Interviewer: The target is a jacalin-type lectin domain-containing protein from Poaceae.

Target sequence: MSMKVTKFGPWGGAGGDYRDVQVAPYRLVRLTIRSGDTVDGISFTYIGIDGLVYHMGHWGSDGGVPHEIHLGLLDFVMEISGTTGMWVSGISNVLRSLKITTLKRTYGPYGNPKAGIPFSFSVDGSDRITGFFVRAGFITDAIGVYVRHC

Starting minibinder sequence: HVSPENQKRIRALEAEAAKLIKEFEKALTKIFESNTSPDNDAEQHAEYFRTYMDLMARILPIFAKIRRLRQ

Predicted starting complex, target first:
């Protein structure tokens, strides 16, 4: 049973504050994305490699509309995609939209997917996206992922 | 199109998986209950997590077999 967990990204800009997990994530349980014209913020619940449950966030702001993603027992995040780019004058590269693809379905895109430049990151085989790290302030400036190699 | 023979094999695998899925769900529930209990037993919690990991490792190959039989 592999406990190897690797970070990828982030995608977005250098604004905001760095937010990360304290224990490497073994299994993502649920994710909430708040969005409007951008990805305003995120929170998530995960099981760490220590077997304990962690509730992360809310990172970013309380703006936008919440979208909850509840992963079923055998449902796993396989892809993160979206767009990054300029938002309002004076705010450079931020996360403009986000789409989460699991084994079972696609969630989103949330935010403004017509703004910015696309990014996509996917895993295959037995690898799973199990958690996140961000840069965030008033909104989500950048998002990265943890991948557990099985 | 799945042959009648393969449909029978799939149903048997689904029944096997269903038993394991019930135990898997129970293990996950125990992990969450243990994590929020004021009387948290670290050894018992670790045992629930080991059970969870073992059941996942047993379930995933069953679904891989089902997928192959449906191709």

Designer: Every structure and binding outcome here is computed rather than measured.

Interviewer: Is a binder with E to S at position 25 and L to K at position 28 predicted to bind more strongly?

Designer: No, far more weakly, with no reliable pose predicted. In the binder's first helix, E25 rests on target L73, while L28 grazes target I47 and L73. Lysine may put charge beside greasy side chains, but either substitution could be responsible.

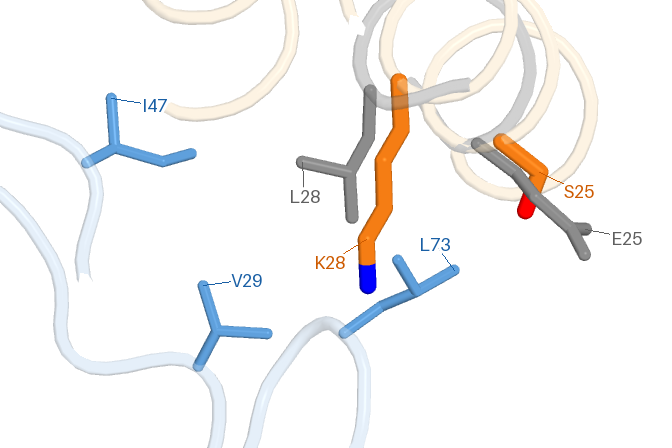
E to S at position 25 and L to K at position 28, overlaid on the earlier pose, with old side chains gray, new ones orange and target V29, I47 and L73 blue. Here and below, any dashes link polar atoms that lie close in one sampled model; the description keeps to bonds found in a majority of the models.

Interviewer: With M to S at position 53 and M to E at position 56, is binding kept, gained or lost?

Designer: A large loss is predicted, with no dependable pose. On the binder's second helix, M53 covers target M1, M3 and Y26, and M56 meets target F76. The polar pair probably suits this oily surface poorly.

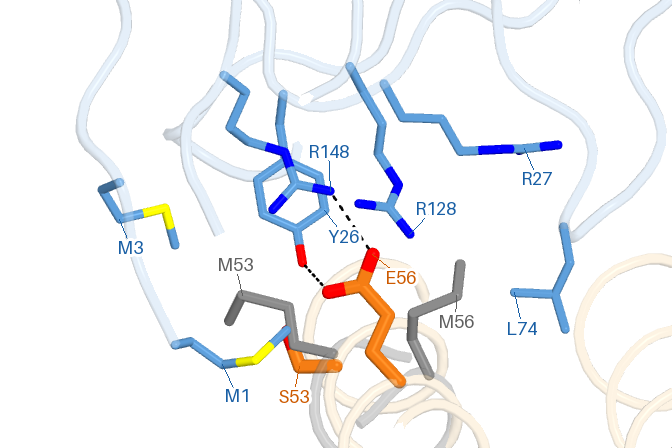
M to S at position 53 and M to E at position 56, near target M1, M3 and Y26.

Interviewer: Would Y to K at position 52 compromise the binder's hold?

Designer: Yes, severely, in the prediction. Binder Y52, on the second helix, lies against target Y26 and hydrogen-bonds to target R27. With lysine, no convincing pose emerges, perhaps because the ring is gone and a positive charge faces that arginine.

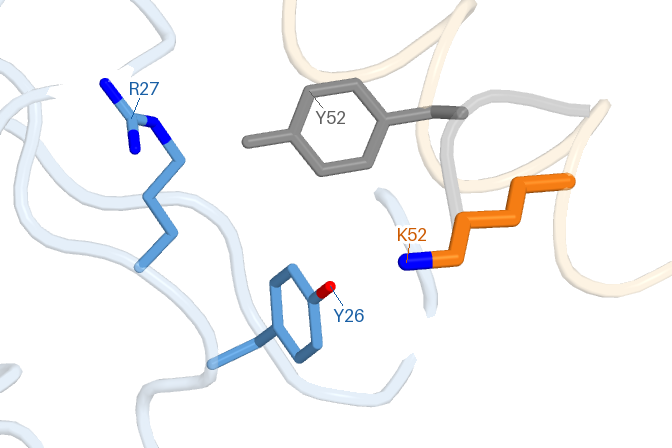
Y to K at position 52, beside target Y26 and R27.

Interviewer: Does N to F at position 40 strengthen predicted binding?

Designer: Yes, it is predicted to bind more strongly and becomes the template for further substitutions. Binder N40, in a loop, has no lasting target contact. Phenylalanine reaches target L52, plausibly sheltering that leucine from water.

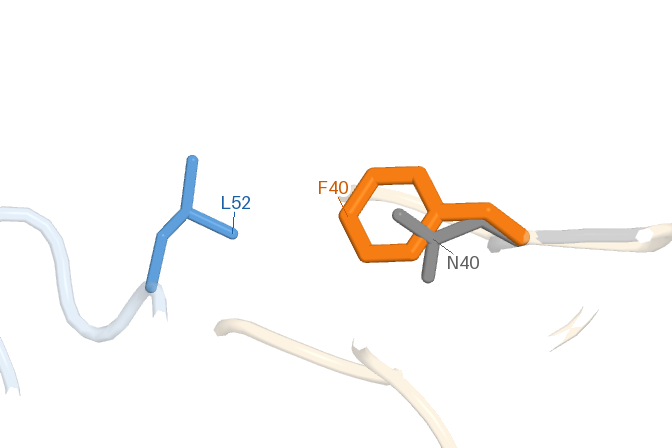
N to F at position 40, beside target L52.

Interviewer: Should Y to F at position 52 keep, gain or lose binding?

Designer: It is expected to keep it, so the template stays. The ring still meets target Y26 and adds target I47, while the hydrogen bond to target R27 disappears and binder F24 leaves target L74. The ring seems to matter more than its hydroxyl.

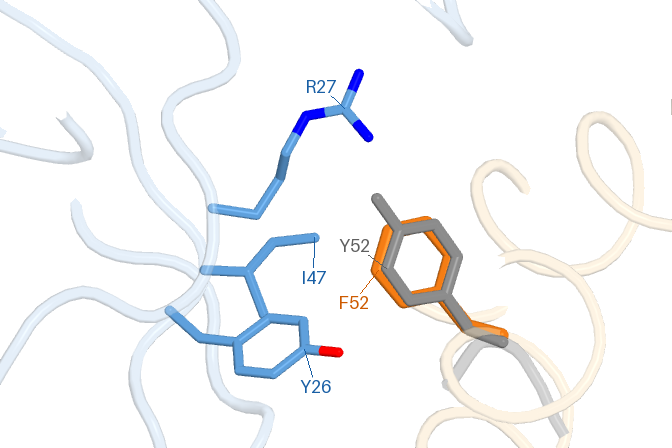
Y to F at position 52, with target Y26, R27 and I47.

Interviewer: Would L to D at position 28, with Y to F at position 52, compromise the hold?

Designer: Yes, the modelled hold weakens. Binder L28 only brushes target I47 and L73, whereas D28 presses against that leucine. Binder F52 contacts target Y26, R27 and L73. Since phenylalanine alone is neutral, the likelier cost is aspartate's charge against a hydrophobic surface.

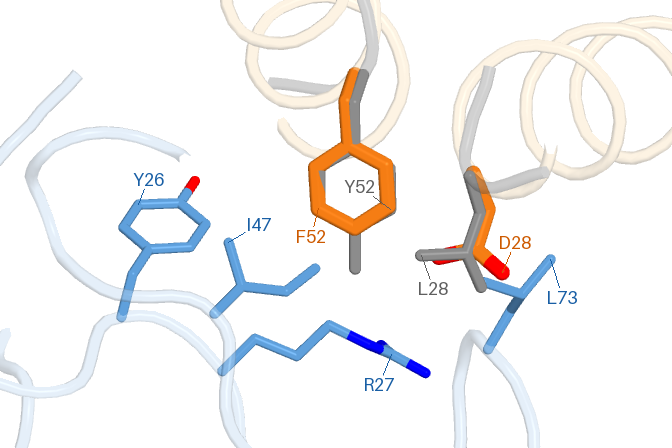
L to D at position 28 and Y to F at position 52, with target Y26, R27, I47 and L73.

Interviewer: Is F to D at position 32 predicted to improve binding?

Designer: No, predicted binding is far weaker. Binder F32, on the first helix, nestles against target V29, T45 and V53. Aspartate gives no trustworthy pose, presumably being too small and too charged for this largely nonpolar patch.

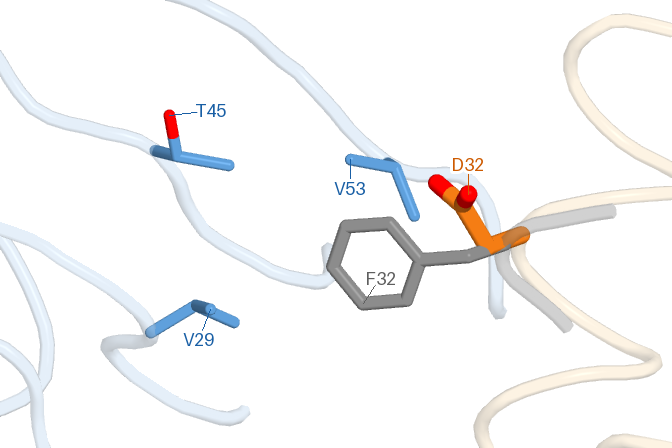
F to D at position 32, near target V29, T45 and V53.

Interviewer: Does T to D at position 36 keep, gain or lose binding?

Designer: A gain is predicted, and D36 joins F40 in the template. Neither threonine nor aspartate at this first-helix position touches the target consistently, so the contacts do not explain it.

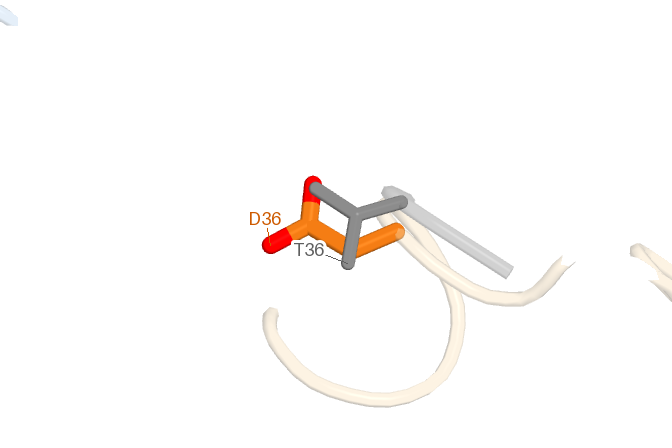
T to D at position 36, with no target residue near enough to draw.

Interviewer: On this template, would Y to F at position 52 loosen the hold?

Designer: Unlikely; the computed hold is about the same, and tyrosine stays. Phenylalanine again keeps target Y26 and trades the bond to target R27 for contact with target I47. Binder F32 picks up target T45, while binder F24 loses target L74.

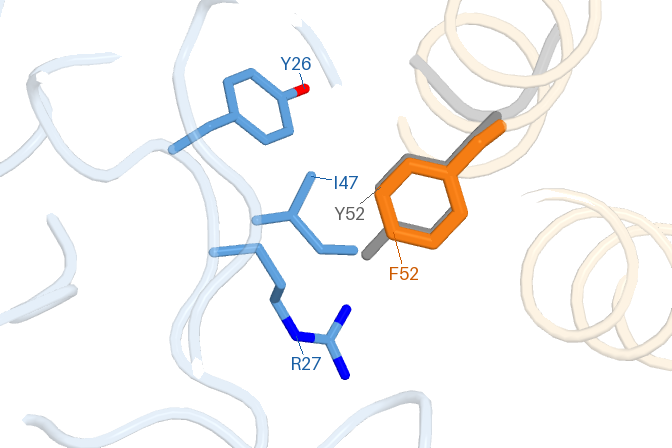
Y to F at position 52, beside target Y26, R27 and I47.

Interviewer: Is binding predicted to be stronger with I to K at position 31?

Designer: No, much weaker, with no credible pose predicted. Binder I31, in the first helix, only skims target G51 and V53, so lost contact hardly explains it. Lysine might be costly to bury there, or might disturb the binder's own packing.

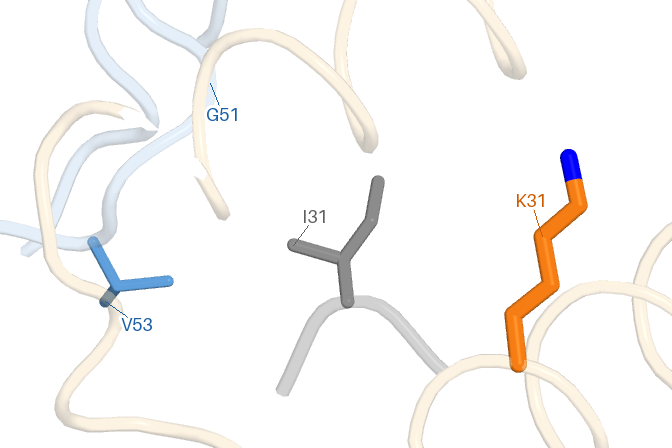
I to K at position 31, overlaid on the earlier pose near target G51 and V53.

Interviewer: What about H to N at position 45 with Y to F at position 52: is binding kept, gained or lost?

Designer: Kept, by prediction, and neither enters the template. On the second helix, binder N45 preserves histidine's hydrogen bond to the backbone of target G51, which may be why it is tolerated, but drops target L52. Binder F52 meets target I47 instead of Y26 and R27. Meanwhile, binder F32 gains target T45, and binder N35 gains target L52.

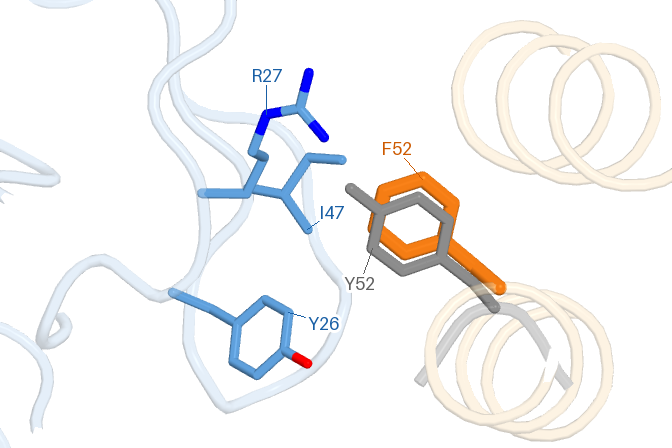
Y to F at position 52, near target Y26, R27 and I47.

Interviewer: Would F to V at position 32 compromise the hold?

Designer: Yes, a much weaker hold is expected. Binder F32 spans target V29 and V53, whereas valine scarcely reaches the latter. Binder L28 gains target L73, and binder F49 loses target M3. Being hydrophobic seems insufficient here without reach, and valine also favors helices less.

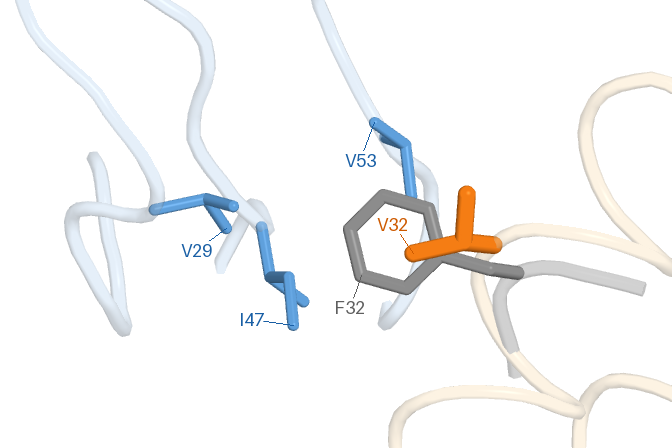
F to V at position 32, with target V29, I47 and V53.

Interviewer: Do I to P at position 21 and F to A at position 49 strengthen binding?

Designer: No, modelled binding is weaker. Binder F49, on the second helix, spreads across target M3, Y26, I47, I49, D50 and G51; alanine merely grazes that glycine. Binder P21 keeps isoleucine's contact with target L74 but may strain the first helix. Either could hurt, though new contacts from binder Y52, M53 and M56 may cushion the loss.

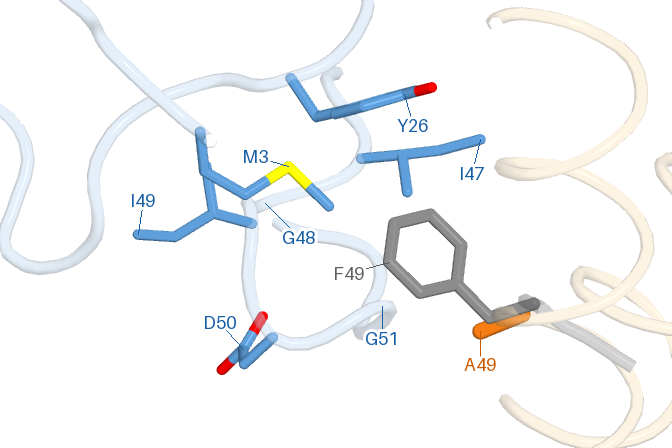
F to A at position 49, with target M3, Y26 and I47 through G51.

Interviewer: With E to M at position 25 and F to Y at position 49, should binding persist, rise or fall?

Designer: It is predicted to fall sharply, leaving the pose uncertain. Tyrosine's hydroxyl may fit badly where binder F49 meets the target around I47 to G51. However, methionine also replaces the glutamate lying on target L73, so the cause is unresolved.

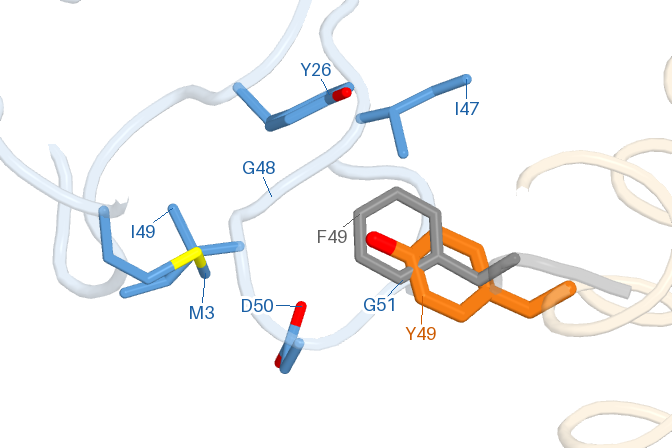
F to Y at position 49, with target M3, Y26 and I47 through G51.

Interviewer: Would N to F at position 35 and F to Q at position 63 compromise the hold?

Designer: Unlikely; the predicted hold tightens, and both enter the template. On the first helix, binder F35 gives up asparagine's hydrogen bond to the backbone of target V53 but covers target L52 and V53. On the second, binder F63 simply leans on target L74, whereas Q63 hydrogen-bonds to that residue's backbone and to target R128, and touches target F76.

Binder L28, M56 and L60 gain contacts too, while binder F40 and H45 release target L52, and binder F49 releases target M3. A ring on a greasy patch and an amide among polar partners both look suitable, but this round cannot separate them.

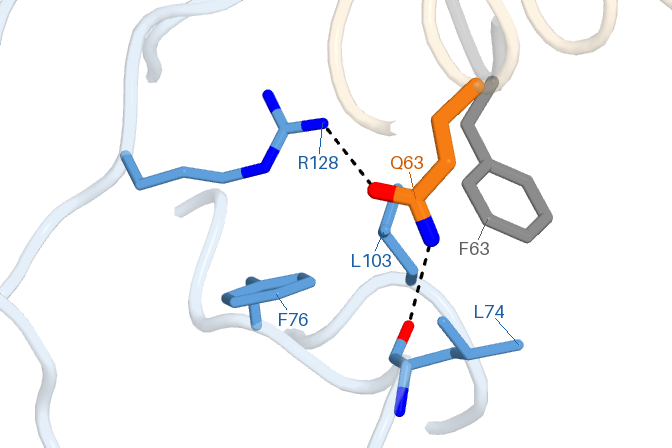
F to Q at position 63, with the old binder overlaid on the new pose near target L74, F76, L103 and R128.

Interviewer: Is the variant with F to M at position 32 predicted to bind more strongly?

Designer: No, it is predicted to bind more weakly. Methionine keeps target V53 but loses target V29. Taken with aspartate and valine, this suggests that a long nonpolar chain only partly replaces a broad, rigid ring.

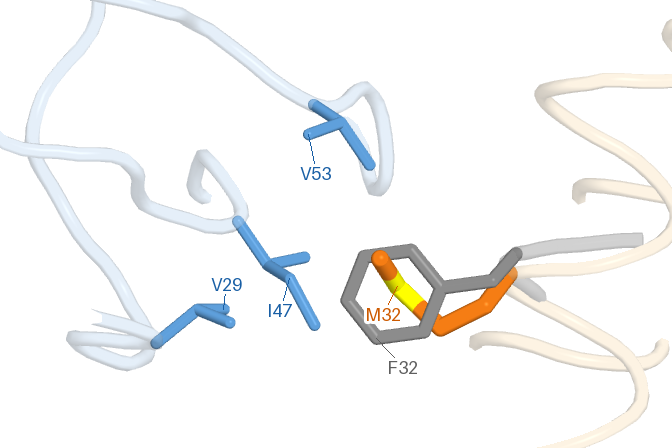
F to M at position 32, with target V29, I47 and V53.

Interviewer: Do L to N at position 60 and Q to E at position 63 keep, gain or lose binding?

Designer: A large loss is expected. Binder L60, on the second helix, sits against target F76, S126 and R128; asparagine offers only a hydrogen bond to that arginine. Binder E63 hardly reaches target L74 and loses glutamine's hydrogen bonds, possibly because charged glutamate cannot donate one. Binder A64 also leaves target G125, among other shifts. Both substitutions may contribute.

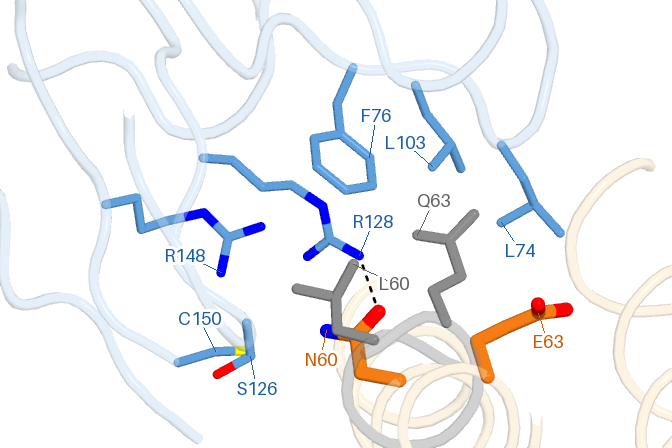
L to N at position 60 and Q to E at position 63, near target L74, F76, S126 and R128.

Interviewer: Which design comes out best overall?

Designer: The template carrying F35, D36, F40 and Q63, which is predicted to bind far better than the start.

Its sequence: HVSPENQKRIRALEAEAAKLIKEFEKALTKIFESFDSPDFDAEQHAEYFRTYMDLMARILPIQAKIRRLRQ

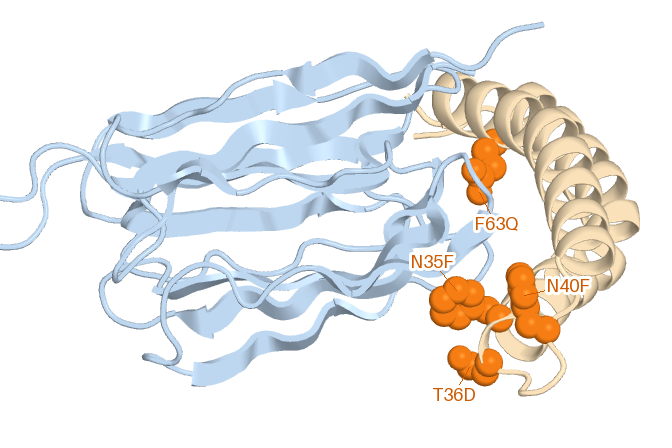
The whole final complex, with the target pale blue, the binder pale orange and side chains that differ from the start as orange spheres.

Interviewer: What does this target want from a binder?

Designer: The predictions favor broad hydrophobic contact from two helices, supported by well-placed polar groups. On the first, binder I21, F24, E25 and L28 cover target L73 and L74. Binder position 32 prefers phenylalanine against target V29 and V53, with binder F35 alongside on target L52 and V53.

On the second helix, they favor binder F49 against the target's I47 to G51 stretch, tyrosine or phenylalanine at position 52, and nonpolar M53, M56 and L60 across target Y26 and F76. Histidine or asparagine at binder position 45 bonds to the backbone of target G51, binder Q63 bonds to target L74 and R128, and binder R67 forms a salt bridge with target D124. Binder D36 and F40 are favored when introduced, though neither has a steady contact in the final interface.

The predictions discourage shrinking the ring at binder position 32 and placing lysine at 31 or 52. Less certainly, because the substitutions come in pairs, they also disfavor charge at 28, polar replacements at 53, 56 and 60, alanine or tyrosine at 49, proline at 21 and glutamate at 63.